The target is a YceI family protein from a Xanthomonadales bacterium.

Target sequence: MGNRHWQILAGSVLALALTGTATAADHRVSEEDSTLAFSGKVDGEAFDGQFHRFYGQIRFDADDLAKTHFAIDIETGSVDTDSSERDEALATPEWFNSALFPAARFEAEGARVDGDGYRSDGQLTIRGRPRPVSLHYALSEDGSRLRGSARLNRIDWGLGGDDWADDEMVAHAVEVRVDVQLR

Starting binder: LEEKIKEYNSLVGFFLDSSEKYLKNLVILKKDGEAEEQYEIVKETYIDFATHQLSLISGLFQEIVEEINQ

Predicted starting complex, target first:
């Protein structure tokens, strides 16, 4: 809030606009030196996956948690579970439907203290379906990294379609893990 | 500096690849008179995606220019 300085408007309006755009969100995140991973189960056996392309912004303000902000876009076709057959299945209409929805998106506003870390409640959109998701996370001591997790129920987004709607072969629970460099 | 330029190119590539898919899909869905609900969902999804990604591209471009001027 503070000094909005409207009285310096002519030159300063341009500078304020450029300053706002020049300093964007506090930190960019991407796949560079970072991971966005998940775990699922097929026939009782765990498998891991990750996304190789994602871009977004994270603002974390330890002095004013209400100003914390997440906005991340994830290329769903970049999924890699070390199985090209599984990766192809995940791109189909029953799963990510990557041809029609190339990006998933996580957004959250605000944070609260949660144990030794923080929690931000947001929306994760997959296949054009926004659903609430809570991210639990902590920052490294120097504030340069954010490590967190989320627990998802894939059925909230219809992932698996009618053929995989029950949990007999593919579990409903998906564990998400993030470890990102804040740039 | 070189690392930020690589990041910029990657971000623009992500935007262009995804946007092409969204736009082609919107054309197909618009031609299908019975796909109106899906058309609106894809359209809203793309607008949100594009708005966010263009902001990131613009911000990173400005950071690169600022670093050049240092």
């Amino acid at each position: 809030m503070g000094n909005r300085h409207w009285q310096i408007l002519a030159g300063s309006v341009l500078a304020l606009a450029l300053t706002g755009t020049a300093t964007a969100a506090d930190h960019r995140v991407s796949e560079e030196d970072s991971t966005l991973a998940f775990s699922g189960k097929v026939d009782g056996e765990a498998f891991d996956g990750q996304f190789h392309r994602f871009y977004g912004q994270i603002r974390f303000d330890a002095d004013d948690l209400a100003k914390t902000h997440f906005a991340i876009d994830i290329e769903t076709g970049s999924v890699d579970t070390d199985s090209s057959e599984r990766d192809e299945a995940l791109a189909t209409p029953e799963w990510f439907n990557s041809a029609l929805f190339p990006a998933a998106r996580f957004e959250a506003e605000g944070a609260r203290v949660d144990g030794d870390g923080y929690r931000s409640d947001g929306q994760l959109t997959i296949r054009g379906r926004p659903r609430p998701v809570s991210l639990h996370y902590a920052l490294s001591e120097d504030g340069s990294r954010l490590r967190g997790s989320a627990r998802l129920n894939r059925i909230d987004w219809g992932l698996g379609g009618d053929d995989w709607a029950d949990d007999e072969m593919v579990a409903h629970a998906v564990e998400v893990r993030v470890d990102v460099q804040l740039r | 500096l070189e690392e930020k330029i690589k990041e910029y190119n990657s971000l623009v590539g992500f935007f262009l690849d995804s946007s092409e898919k969204y736009l082609k899909n919107l054309v197909i869905l618009k031609k299908d008179g019975e796909a109106e609900e899906q058309y609106e969902i894809v359209k809203e999804t793309y607008i949100d995606f594009a708005t966010h990604q263009l902001s990131l591209i613009s911000g990173l471009f400005q950071e690169i220019v600022e670093e050049i001027n240092q």

All the structures here are computed, so every effect on binding is a prediction and none is a measurement.

We begin with methionine in place of Leu29, a residue on the binder's first helix that only grazes the target's Leu100. Computed binding is essentially unchanged. Methionine makes the same glancing contact, so this position probably lies too far toward the rim for the swap to matter. The starting binder remains our working design.

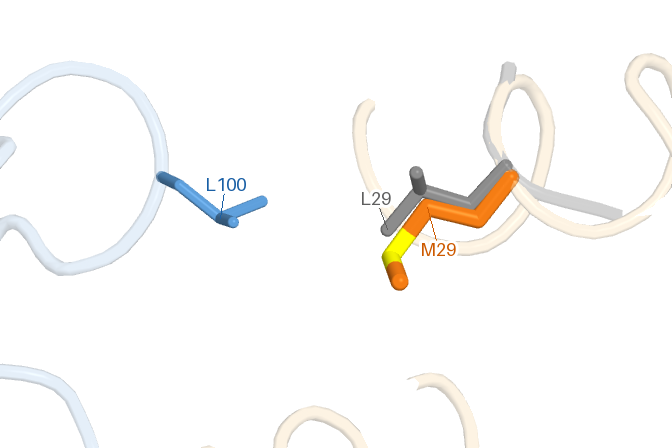
Methionine in place of Leu29 near target Leu100, with the old binder overlaid on the new pose, the old side chain gray, the new one orange and the target blue. Only one of the repeated predictions is pictured each time, with dashes for its possible hydrogen bonds; some don't hold up in repeat predictions, and the text doesn't count them.

Now take asparagine in place of His52, on the second helix. The histidine rests against the target's Ala71 and Arg105, and hydrogen-bonds to Asp73, Arg105 and the Ala71 backbone. This candidate is predicted to bind far more tightly. Asparagine gives up the bond to Arg105, keeps the others and adds one to target Gln57. Nearby, the binder's Gln53 now bonds to the backbone of target Tyr55, and its Leu56 reaches target Arg28. The smaller amide may let the helix settle better against these strands. We carry Asn52 forward.

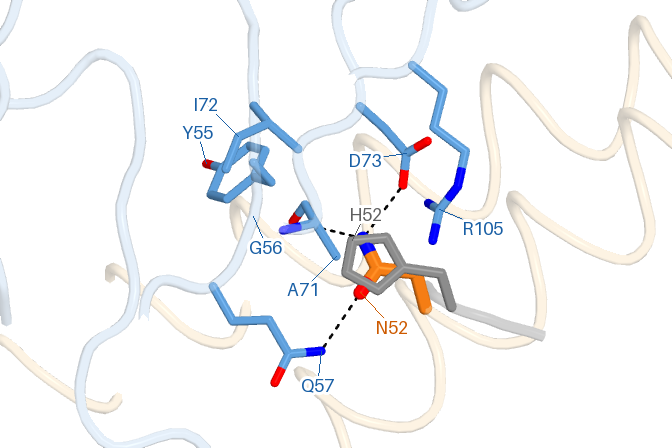
Asparagine in place of His52, with target Gln57, Ala71, Asp73 and Arg105.

Next door, we try glutamate in place of Gln53, which hydrogen-bonds to the target's Asp73 and Tyr55 backbone. Computed binding goes down sharply. Both bonds vanish, and a negative charge now sits beside Asp73. Glutamate has nearly the shape of glutamine but normally cannot donate a hydrogen bond, so lost bonding and repulsion likely act together. Glutamine stays.

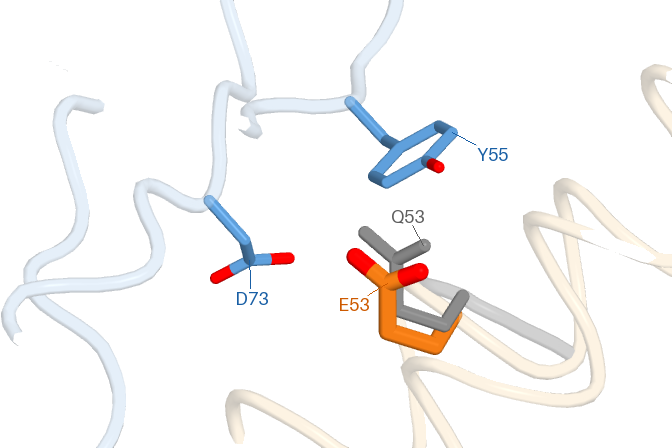
Glutamate in place of Gln53, with target Tyr55 and Asp73.

A turn along the helix comes methionine in place of Leu56, which lies against target Arg28, Tyr55, Gly56 and Gln57. The result is expected to be a much weaker binder. Methionine loses touch with Arg28, and the binder's Asn52 and Gln53 lose their bonds to Gln57 and to the Ala71 and Tyr55 backbones. A longer, more flexible side chain seems to unsettle the polar network next to it, and we set it aside.

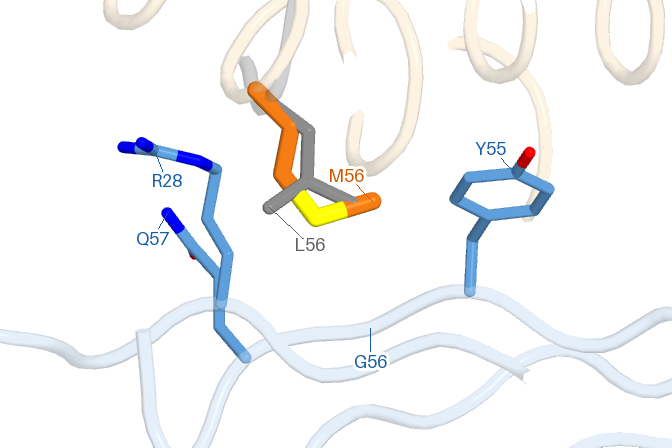
Methionine in place of Leu56, with target Arg28, Tyr55, Gly56 and Gln57.

On the first helix, one candidate combines threonine in place of Glu7 with asparagine in place of Asp17. The original acids form salt bridges with the target's Arg28 and Arg53, respectively. By the score, the pair is far inferior. Thr7 only brushes Arg28, Asn17 finds no lasting partner, and the binder's Phe14 loses some packing. Removing the charge pairs is a plausible cause, though we cannot divide the blame between the replacements. Neither is kept.

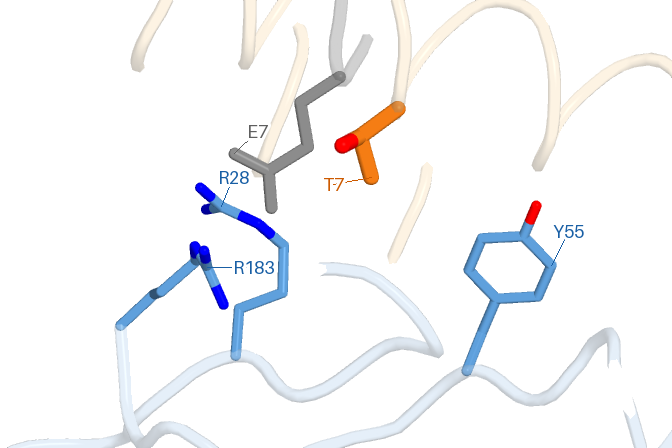
Threonine in place of Glu7, with target Arg28, Tyr55 and Arg183.

Consider glutamate in place of Ser58, a second-helix residue with no persistent contact with the target. Predicted binding stays about level. Glutamate finds no steady partner either, which probably explains why the added charge matters so little. The working design is unchanged.

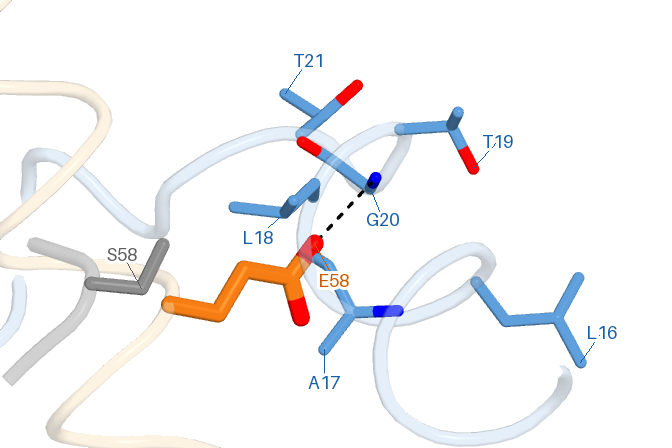
Glutamate in place of Ser58, with the target stretch from Leu16 to Thr21.

What about phenylalanine in place of Ile41? This second-helix isoleucine nestles against Phe101 and Gly128 in the target's loops. The candidate is predicted to bind much more weakly. The ring keeps Gly128 but loses Phe101, and farther along, the binder's Asn52 and Leu56 part from target Gln57 and Arg28. Perhaps the ring is too bulky here and nudges the whole helix. We keep isoleucine.

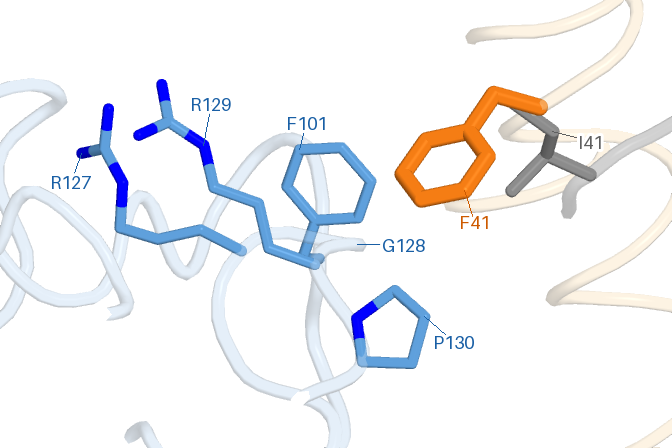
Phenylalanine in place of Ile41, with target Phe101, Gly128 and neighboring residues.

We return to the binder's salt bridge with target Arg28, this time with valine in place of Glu7 and nothing else. Computed binding falls steeply. Valine cannot pair with the arginine and merely skims target Glu32. The binder's Asp17 also loses its bridge to target Arg53, and its Phe14 slips off Arg53 and Asp73. Taken with the threonine candidate, this suggests that Glu7 helps hold the first helix in position, and we retain it.

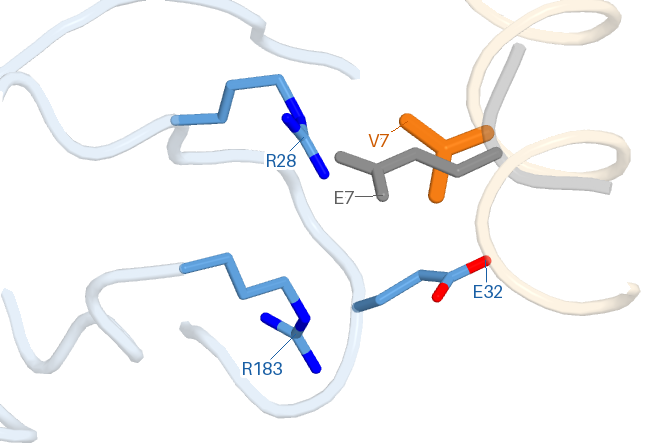
Valine in place of Glu7, with target Arg28, Glu32 and Arg183.

Then we have valine in place of Phe14, whose ring spreads from the first helix across target Arg53, Tyr55, Asp73 and Glu75. We expect this to be a far weaker binder. Valine reaches only Tyr55, the binder's Ser10 and Leu11 lose their hold on that tyrosine, and the bridge from Asp17 breaks. A small hydrophobic group apparently cannot cover this broad surface. Phenylalanine remains.

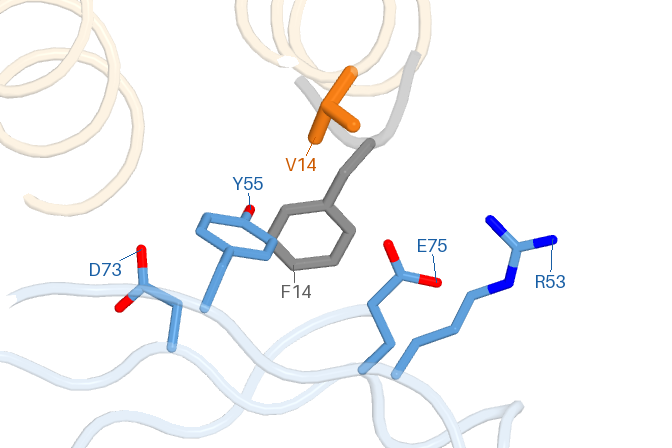
Valine in place of Phe14, with target Arg53, Tyr55, Asp73 and Glu75.

Here is tyrosine in place of both Gln53 and Leu56. The glutamine bonds to the target's Asp73 and Tyr55 backbone, while the leucine contacts Arg28 and the strand from Tyr55 to Gln57. The candidate is inferior by the score. Tyr53 leans on Asp73 without the old bonds. Tyr56 leaves Arg28 but bonds to Asp73, Arg105 and the Ala71 backbone. The binder also shifts, and its Phe14 loses much of its packing. Accommodating both rings may cost more than the new bonds return, so we drop the pair.

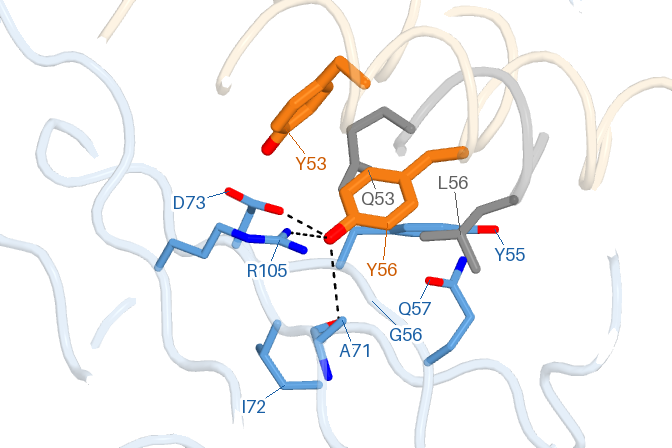
Tyrosines in place of Gln53 and Leu56, with target Tyr55, Gln57, Ala71, Asp73 and Arg105.

Now we put valine in place of Gln53 alone, again exchanging the amide that bonds to the target's Asp73 and Tyr55 backbone. Computed binding goes down. Valine makes neither bond and hardly reaches Asp73. Every substitute we have seen here loses those bonds, which points to their importance, and glutamate's larger penalty plausibly reflects its charge. We stay with glutamine.

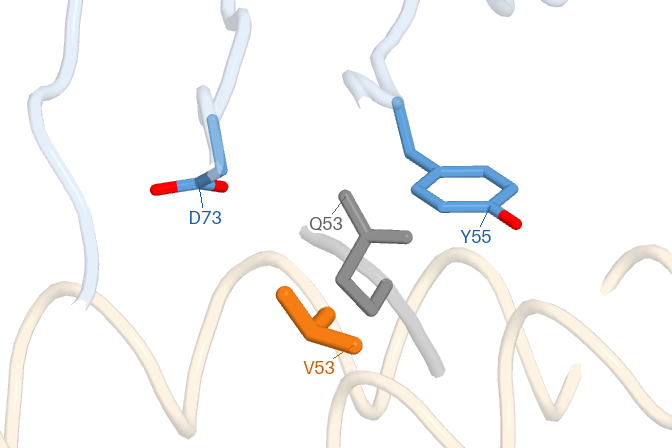
Valine in place of Gln53, with target Tyr55 and Asp73.

On the first helix, we try leucine in place of Tyr22, which sits against target Pro102 and hydrogen-bonds to the Ala103 backbone. This one is predicted to bind more weakly. Leucine still meets the proline but has no hydroxyl for the bond. That loss, perhaps along with the flat ring, is the likely cost. Tyrosine is retained.

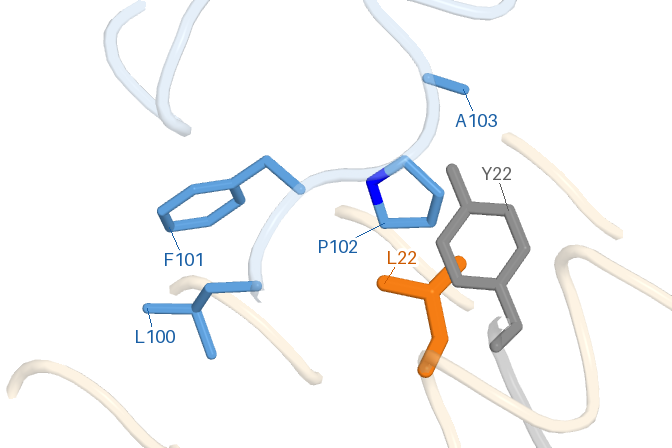
Leucine in place of Tyr22, with target Leu100, Phe101, Pro102 and Ala103.

Back on the second helix, take isoleucine in place of Leu56, the residue lying over target Arg28, Tyr55, Gly56 and Gln57. The candidate is expected to be a stronger binder. Isoleucine gives up Tyr55 but holds the rest, including Arg28, which methionine and tyrosine both lose. Its branching may suit the surface better, although the contacts alone do not explain the gain. Ile56 joins Asn52 in the working design.

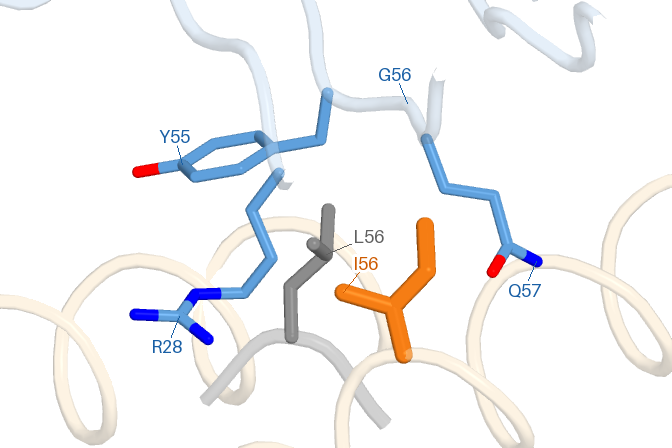
Isoleucine in place of Leu56, with target Arg28, Tyr55, Gly56 and Gln57.

Next we pair isoleucine in place of Ser18, on the first helix, with asparagine in place of Thr45, on the second. The serine scarcely meets target Glu75 and Pro102, while the threonine rests on Phe101. Computed binding goes up. Ile18 packs against both Glu75 and Pro102, whereas Asn45 only skims Phe101, Thr125 and Gly128. The binder's Lys21 gains a salt bridge to Glu75, and its Phe14 trades Glu75 for target Phe54. Better filling around the proline could explain the gain, but neither replacement is tested alone. Both go forward.

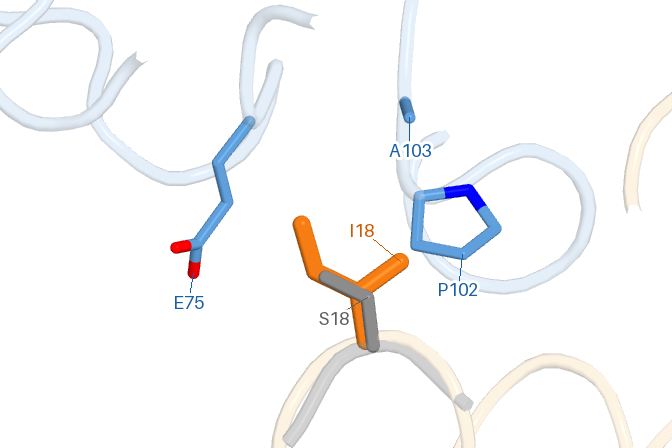
Isoleucine in place of Ser18, with target Glu75, Pro102 and Ala103.

Now consider serine in place of Phe14, whose ring at this point covers target Arg53, Phe54, Tyr55 and Asp73. By the score, this candidate is greatly inferior. Serine just grazes Glu75, and the binder's Ser10, Asp17 and Asn52 lose their links to target Tyr55, Arg53 and Gln57. As with valine, shrinking this side chain seems to remove support for the surrounding contacts. We keep the ring.

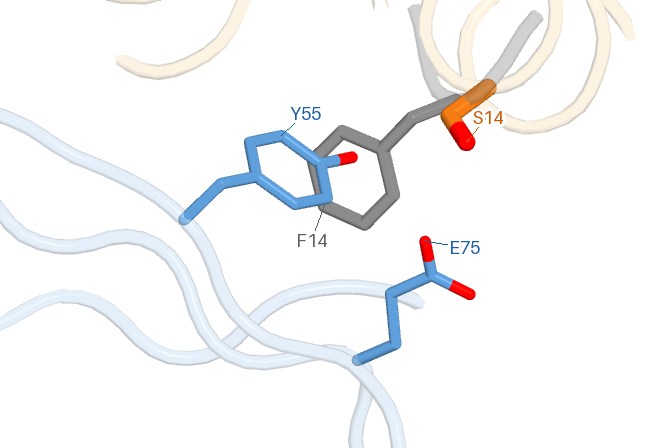
Serine in place of Phe14, with the old binder overlaid on the new pose and target Tyr55 and Glu75 shown.

The best design overall therefore carries Ile18, Asn45, Asn52 and Ile56. Its modeled interface is a confident one, and it is predicted to bind far more tightly than the starting binder.

Final binder: LEEKIKEYNSLVGFFLDISEKYLKNLVILKKDGEAEEQYEIVKENYIDFATNQLSIISGLFQEIVEEINQ

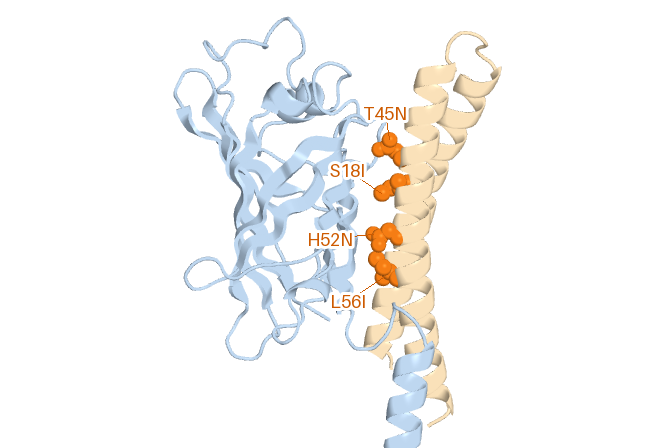
The whole final complex, with the target pale blue, the binder pale orange and the side chains that differ from the start as orange spheres.

So what does this target want? Over its strands, the predictions favor a broad aromatic ring at binder position 14, flanked by acids that pair with the target's arginines: Glu7 with Arg28 and, less directly tested, Asp17 with Arg53. Around target Asp73 they favor neutral amides, asparagine at binder position 52 and glutamine at 53, with a compact, branched isoleucine at 56 reaching Arg28.

At the target's loops, they favor the binder's Ile41 against Phe101 and its Tyr22 against Pro102 and the Ala103 backbone. Ile18 and Asn45 are supported only as a pair, while binder positions 29 and 58 tolerate the replacements tried. The predictions advise against shrinking Phe14, removing the charge of Glu7, putting an acid beside target Asp73, or fitting longer or bulkier side chains at binder positions 41 and 56.